The target was a bacterial DUF192 domain-containing protein, possibly a single domain of it.

Target sequence: MKPDSPPSLAWARLWLRTAGWLLCALVLASCNHKTTRPAVLPAETEKAASAAPEESDMQPQMNLAKTSVTLTTPDGRQMTLIAQIASSEPEKAKGLMYRSSLPESEGMLFPYDHEEELGFYMANCYISLDMIFMNRDKVVIGIMKRAKPMDPTVLTIGKPSQYVLEVNGGFTDRHNIAVGTRLAWDSGKGAP

Starting nanobody, numbered sequentially like the target: QVQLQESGGGLVQPGGSLRLSCAASGRTFSNYHASWFRQAPGKEREFVATAAASEGLEFYADSVQGRFTVSRDNAKNTVYLQMNSLKPEDTAVYYCAINRGRHHAFGIAYWGQGTQVTVSS

This is the structural model for those sequences.
């Protein structure tokens, strides 16, 4: 059912006064009727929280909380990096967009409250990224390698995950990071 | 809640055309990107096309660029996939899905049940 259809409601039609039209309209008080707009509920009228981006929104986000992330491969090798944490919806929405570089020892962590199928766009991302998908136990269950800069398609591994770590494109090959790798970080500092 | 239902699949000869529809119920999807994916037997699900939320922008996988056209009718809460010049490799179950637009990272919360497309002589 379409809102704003011409139902039994009238405010916009009190001024239809053409002579030919009047002959038809004299039998009916109004050809129009109020459209009752549903009450706007906050959750249901989530205007795209972002209309077209403002110019300040086209800048990289650099001031995110950070945590040390330890990766342990199935054969026991360990390494660490520093990840910025995209905790809030606006932080996840921007991610690594507009960055011109990302140091090899840095990344961005995307934590969620539960497992779900996650998608990523590379629109407005200037650098290639590897995306490391983890289950609720922080075990790597899939890797999207060398996601292409500016690619607007939806990237997914086709199965539920709860955490994603993004790093430079090619990182997982250079460091031999594989499915089954376990990650750990201090969840008490802005990361779940 | 949004529920998605695909329709319009079927058997078609190579070179033929089909038009898929995905109707949403529950609430309007005008604030969502609407995407088509497909999955052929023994293969992983792959992206096909997206009709972006409210902006008229469309995105396509390379394998379908120039042959497929995605469109949406927000008044009917429906997204369409016009598939022309169909090839046997387009044979798959086609799914629609929606997500919030303009987000680098997001949950893909709503999927349809799928509709079979078979391209065979």
């Amino acid at each position: 059912m379409k809102p704003d259809s011409p139902p039994s409601l009238a405010w916009a039609r009190l001024w239809l006064r053409t002579a030919g039209w009047l002959l038809c309209a004299l039998v009916l008080a109004s050809c129009n009727h109020k459209t009752t707009r549903p009450a706007v509920l906050p959750a249901e009228t989530e205007k795209a929280a972002s209309a077209a981006p403002e110019e300040s929104d086209m800048q990289p986000q650099m001031n995110l909380a950070k945590t040390s992330v330890t990766l342990t491969t199935p054969d026991g090798r360990q390494m660490t990096l520093i990840a910025q944490i995209a905790s809030s919806e606006p932080e996840k929405a921007k991610g690594l967009m507009y960055r011109s570089s990302l140091p090899e020892s840095e990344g961005m962590l995307f934590p969620y409250d539960h497992e779900e199928e996650l998608g990523f766009y590379m629109a407005n991302c200037y650098i290639s990224l590897d995306m490391i998908f983890m289950n609720r136990d922080k075990v790597v269950i899939g890797i999207m390698k060398r996601a292409k800069p500016m690619d607007p398609t939806v990237l997914t591994i086709g199965k539920p995950s709860q955490y994603v770590l993004e790093v430079n494109g090619g990182f997982t090959d250079r460091h031999n990071i594989a499915v089954g790798t376990r990650l750990a970080w201090d969840s008490g500092k802005g990361a779940p | 809640q949004v529920q998605l239902q695909e329709s319009g699949g079927g058997l078609v000869q190579p070179g033929g055309s089909l038009r898929l529809s995905c109707a949403a119920s529950g609430r309007t999807f005008s604030n969502y990107h609407a995407s088509w994916f497909r999955q052929a037997p023994g293969k992983e699900r792959e992206f096909v096309a997206t009709a972006a939320a409210s902006e008229g922008l469309e995105f396509y996988a390379d394998s379908v660029q120039g042959r497929f056209t995605v469109s949406r009718d927000n008044a009917k809460n429906t997204v369409y996939l016009q598939m022309n010049s169909l090839k046997p490799e387009d044979t798959a179950v086609y799914y629609c899905a929606i997500n919030r637009g303009r987000h680098h990272a997001f949950g893909i919360a709503y999927w349809g049940q799928g509709t079979q497309v078979t391209v065979s002589s």

All structures and binding effects here are model predictions, and experiments might show something different.

In the first round, the G107V variant of the binder gained predicted affinity. Gly107, in CDR3, had only grazed the target's Glu116, Glu117 and Leu118. With a shift in pose, valine settled against the target's Tyr112 and Glu116, probably covering surface that glycine had left bare. G107V became the parent.

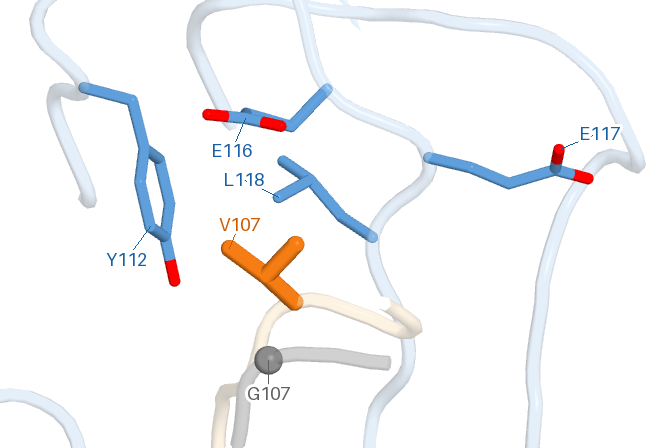
G107V with the target's Tyr112, Glu116, Glu117 and Leu118, showing the old side chain in gray, the new one in orange and target residues in blue. Throughout, dashed lines are the polar contacts of just the one model drawn; the text counts only contacts that most of the models share.

A105V made predicted binding weaker. Ala105 of CDR3 lay against the target's Lys92, Phe110 and Phe120 and formed a backbone hydrogen bond with Lys92. Valine kept that bond and the Phe110 contact but traded the other packing for Tyr112. As the pose moved, the binder's Arg102 reached the target's Tyr121, while its His104 left Phe120. The space seemed too tight for a branched side chain, and alanine stayed.

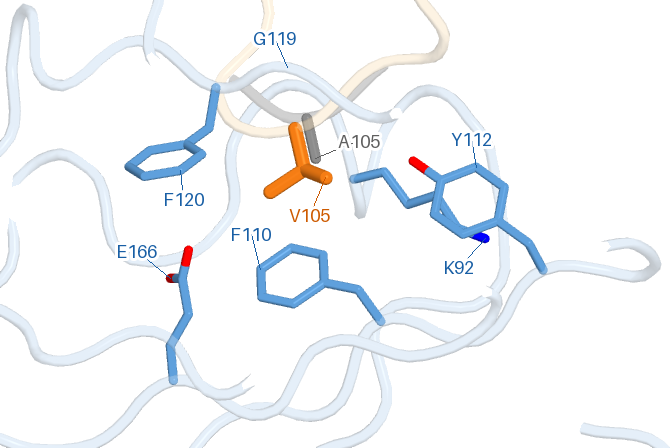
A105V among the target's Lys92, Phe110, Tyr112 and Phe120.

Next came F106V: a much worse binder, by prediction. Phe106 of CDR3 spread across the target's Gly119, Phe120, Tyr121 and Val154. Valine preserved the backbone hydrogen bond to Gly119 but packed against that residue alone. It was presumably too short to span this largely hydrophobic patch, and the change was dropped.

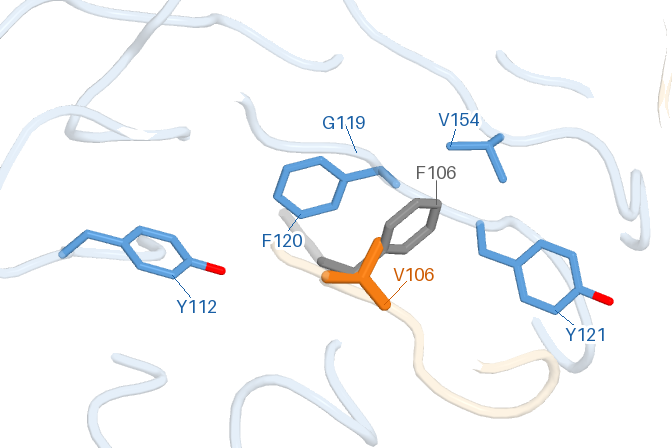
F106V beside the target's Gly119, Phe120, Tyr121 and Val154.

The modelled effect of H104R on binding was negative. His104 of CDR3 nestled among the target's Gly95, Met97, Phe110, Phe120 and Glu166. Its backbone hydrogen-bonded to Ala93 and Tyr121, and its side chain to Glu166 and the Tyr121 backbone. Arginine kept the backbone links, formed a salt bridge with Glu166 and picked up Ala93, Lys94 and Cys125, but it lost both phenylalanines. The charge pair apparently could not replace a compact ring that combined hydrogen bonding with aromatic packing. The parent was unchanged.

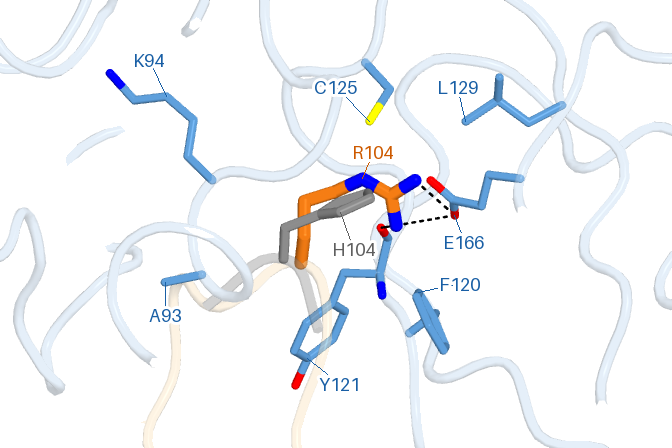
H104R with the target's Ala93, Lys94, Phe120, Tyr121, Cys125 and Glu166.

Computed against the parent, I108Y was strongly negative for binding. Ile108 of CDR3 made a backbone hydrogen bond with the target's Glu117 and rested on Leu118 and Gly119. The tyrosine variant could not be placed reliably on the target, so its contacts were unknown. A ring may have been too bulky this close to the target's strand, and isoleucine remained.

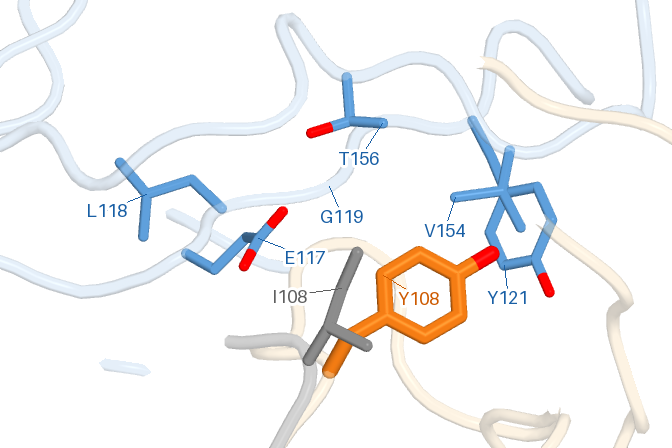
The I108Y variant laid onto the parent's pose, near the target's Glu117, Leu118, Gly119 and Val154.

When I108F was evaluated, the binder was predicted to bind far more weakly than the parent. Phenylalanine held the backbone bond and touched the target's Glu117, Leu118 and Val154, but gave up Gly119. The framework also lost contacts: the salt bridges from the binder's Glu44 and Arg45 to the target's Lys159 and Glu117 broke, and the binder's Phe47 left Thr153. The ring seemed to lever the binder out of position, which suggested that tyrosine's hydroxyl had not been the only problem. I108F was discarded.

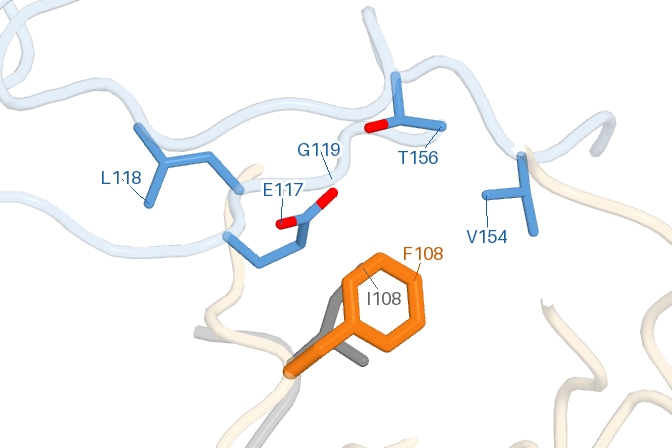
I108F against the target's Glu117, Leu118, Gly119 and Val154.

The V107W variant lost a great deal of predicted affinity. Tryptophan kept valine's partners on the target, Tyr112 and Glu116, and added His114 and Leu118 in a shifted pose. The contacts alone did not explain the loss, though fitting the indole may have strained the neighboring CDR3 residues. Valine was retained.

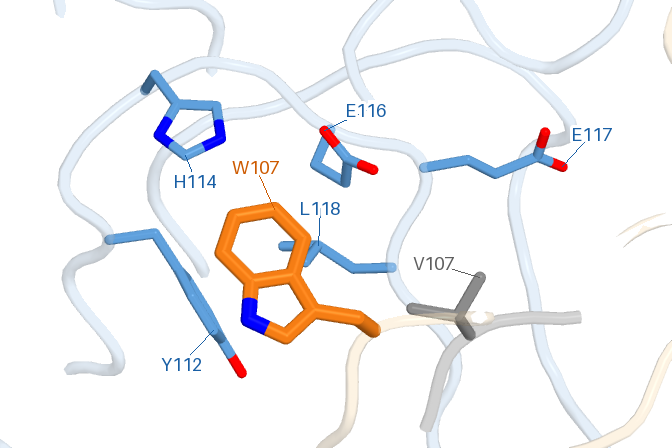
V107W with the target's Tyr112, His114, Glu116 and Leu118.

F106W made computed binding much weaker. Tryptophan kept the backbone bond to the target's Gly119 and still covered Gly119, Tyr121 and Val154, but it no longer met Phe120. Both the smaller valine and the larger tryptophan had lost that contact, suggesting a site closely matched to a phenyl ring. Phe106 stayed.

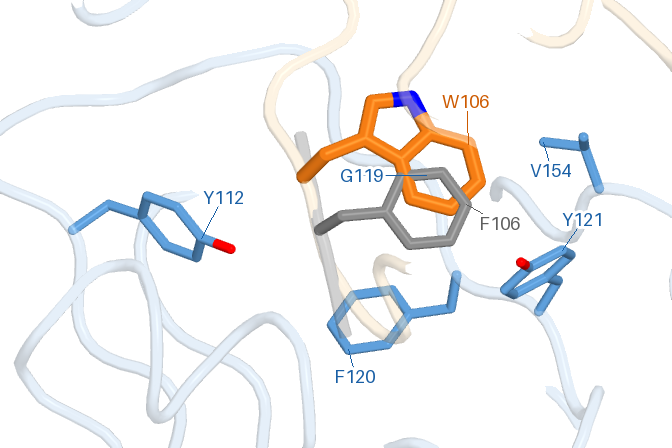
F106W beside the target's Gly119, Phe120, Tyr121 and Val154.

R102L gave a better binder in the model. Arg102 of CDR3 had only brushed the target's Ala93, Met97 and Tyr121, whereas leucine packed against Tyr121. In the adjusted pose, the binder's His104 gained the target's Lys94, and its His33 slipped off Tyr121. A nonpolar side chain probably suited the tyrosine better than a long, charged one with no steady partner. R102L joined G107V in the parent.

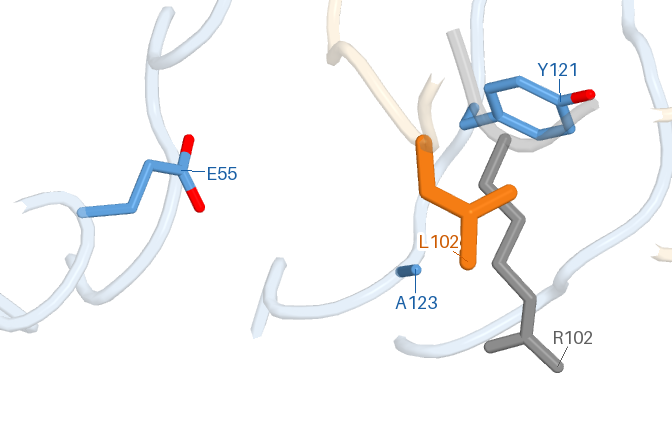
R102L near the target's Tyr121 and Ala123.

Tried on this new parent, H104R again had a negative effect on predicted binding. Arginine once more formed a salt bridge with the target's Glu166 and reached Ala93 and Cys125, while losing histidine's contacts with Phe110 and Phe120. The same trade on a second background strengthened the inference that the aromatic packing mattered, and histidine was kept.

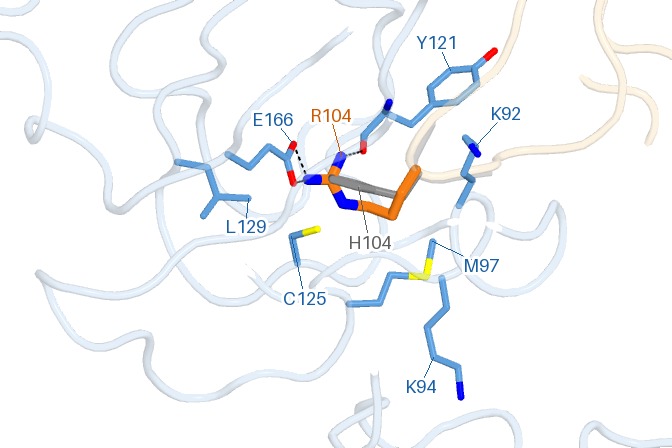
H104R among the target's Lys94, Met97, Tyr121, Cys125 and Glu166.

Compared with the parent, A52R was computed to be positive for binding. Ala52 of CDR2 had no stable contact with the target, but arginine was long enough to hydrogen-bond to the backbone of the target's Pro152. The framework resettled, bringing the binder's Phe37 onto Thr156 and its Arg45 onto Gly158. Arg45 lost its salt bridge with the target's Glu117, and the binder's His104 left Lys94. The new anchor outside CDR3, perhaps helped by the repacking, evidently outweighed those losses. A52R was carried forward.

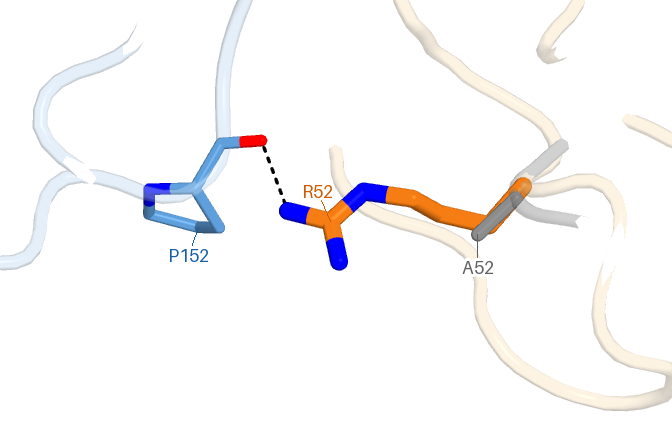
A52R with the target's Pro152.

On evaluation, I108L was expected to bind more weakly than the parent. Ile108 by then touched the target's Glu117, Leu118, Gly119 and Thr156. Leucine kept the backbone bond but lost Leu118 and Thr156, although the salt bridge from the binder's Arg45 to Glu117 returned. Since the two residues are isomers, shape probably mattered here as well as size, with isoleucine's branch near the backbone fitting best. The change was not kept.

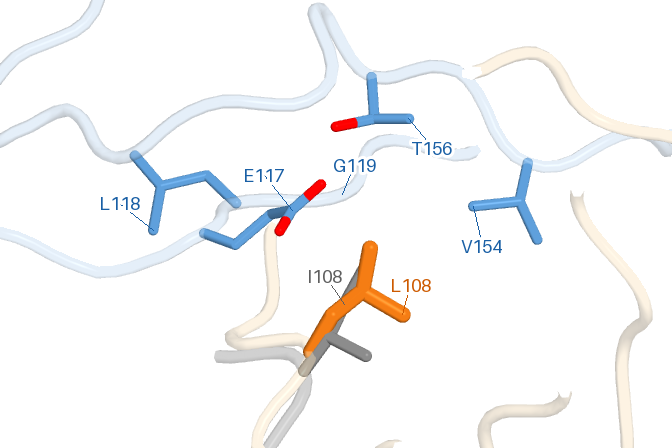
I108L near the target's Glu117, Leu118, Gly119 and Thr156.

The L102E variant lost much of its modelled affinity. Glutamate gave up leucine's contact with the target's Tyr121 and only skimmed Ala93 and Met97. The binder's Arg45 left Gly158, and salt bridges appeared from the binder's Glu44 to the target's Lys159 and from the binder's Arg100 to the target's own Glu44. These did not compensate. With either charge faring worse than leucine, the position appeared to favor nonpolar packing, and Leu102 stayed.

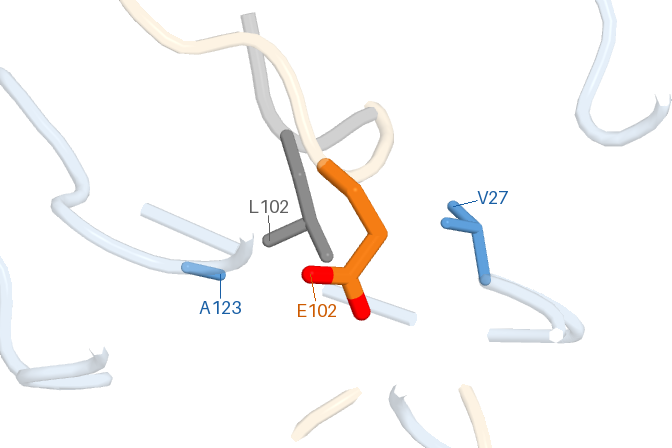
L102E with the target's Val27 and Ala123.

A105T made predicted binding far weaker. Threonine kept the backbone bond to the target's Lys92 and the contacts with Phe110 and Phe120, and it added hydrogen bonds to Tyr112 and the Lys92 backbone. Like valine, however, it lost alanine's packing against Lys92. The binder's Arg45 also swapped Gly158 for the Glu117 salt bridge. The contacts did not account for so large a loss, but crowding and the cost of burying a hydroxyl were plausible causes. Alanine was retained.

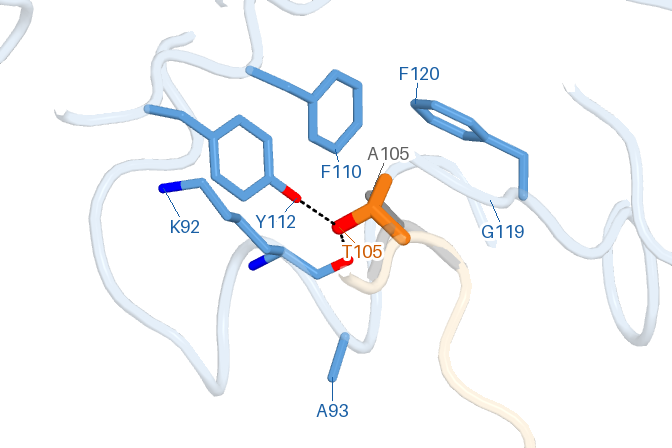
A105T among the target's Lys92, Phe110, Tyr112 and Phe120.

Then came H103G: a far worse binder, as computed. His103 of CDR3 leaned on the target's Ala93, while glycine made only glancing contact with Ala93, Met97 and Tyr121. The binder's Val107 also came away from Tyr112. The loss was large for such a modest contact, so glycine may also have loosened the loop that positioned the neighboring residues. His103 remained.

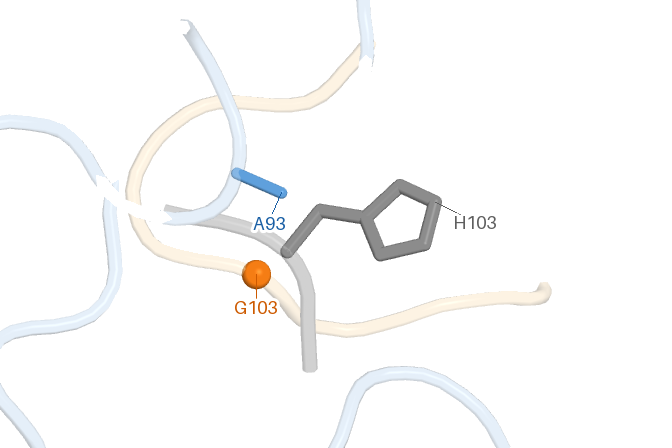
H103G beside the target's Ala93.

The predicted effect of H33D on binding was negative. His33 of CDR1 hardly reached the target's Tyr121, and aspartate formed a hydrogen bond with it. The binder's Arg52 also moved against that tyrosine, and its Glu44 and Arg45 formed salt bridges with the target's Lys159 and Glu117. However, the binder's Leu102 lost its hold on Tyr121. The polar gains seemed not to repay that lost packing, and the change was dropped.

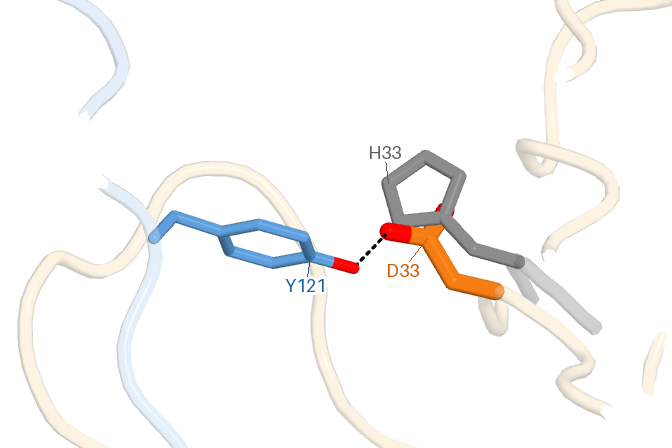
H33D with the target's Tyr121.

The best design overall combined G107V, R102L and A52R. It was predicted to bind far better than the starting nanobody, and its interface was modelled with confidence.

Final sequence: QVQLQESGGGLVQPGGSLRLSCAASGRTFSNYHASWFRQAPGKEREFVATARASEGLEFYADSVQGRFTVSRDNAKNTVYLQMNSLKPEDTAVYYCAINRGLHHAFVIAYWGQGTQVTVSS

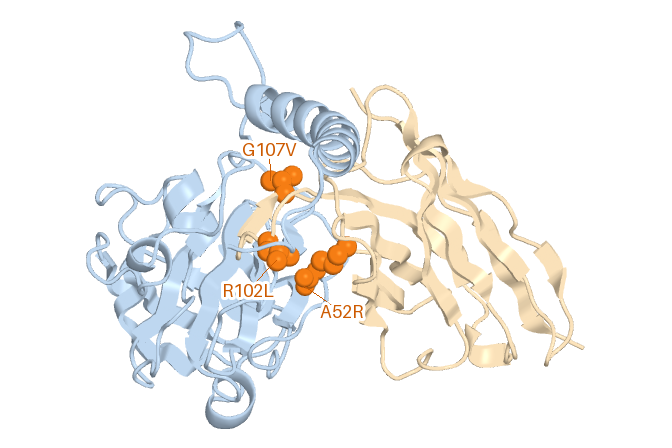
The final complex, with the target in pale blue, the binder in pale orange and the side chains that differ from the start as orange spheres.

On this target, the predictions favored an interface carried by CDR3, with the backbone of binder residues 104, 105, 106 and 108 hydrogen-bonded to the target's Lys92, Ala93, Glu117, Gly119 and Tyr121. Side chains there needed a close fit. Among those tried, the best were histidine at 104, between the target's phenylalanines and Glu166; a small alanine at 105; phenylalanine at 106, reaching Phe120 and Val154; and isoleucine at 108, along the target's strand. Histidine at 103 was also worth keeping.

The predicted gains came where the original side chain had contributed little: a modest hydrophobic residue at 107 against the target's Tyr112, another at 102 against Tyr121, and a long hydrogen-bond donor at 52 reaching the Pro152 backbone. The binder's Asn99 also hydrogen-bonded to Tyr121, and its Phe37, Arg45, Phe47 and Phe59 lay along the target's loop from Pro152 to Gly158, though none of these was varied.

The predictions argued against large rings at 107 or 108, branching at 105, resizing Phe106, glycine at 103, charge at 102 and aspartate at 33. Added hydrogen bonds and salt bridges repeatedly failed to make up for lost packing around the target's Lys92, Phe110, Phe120 and Tyr121.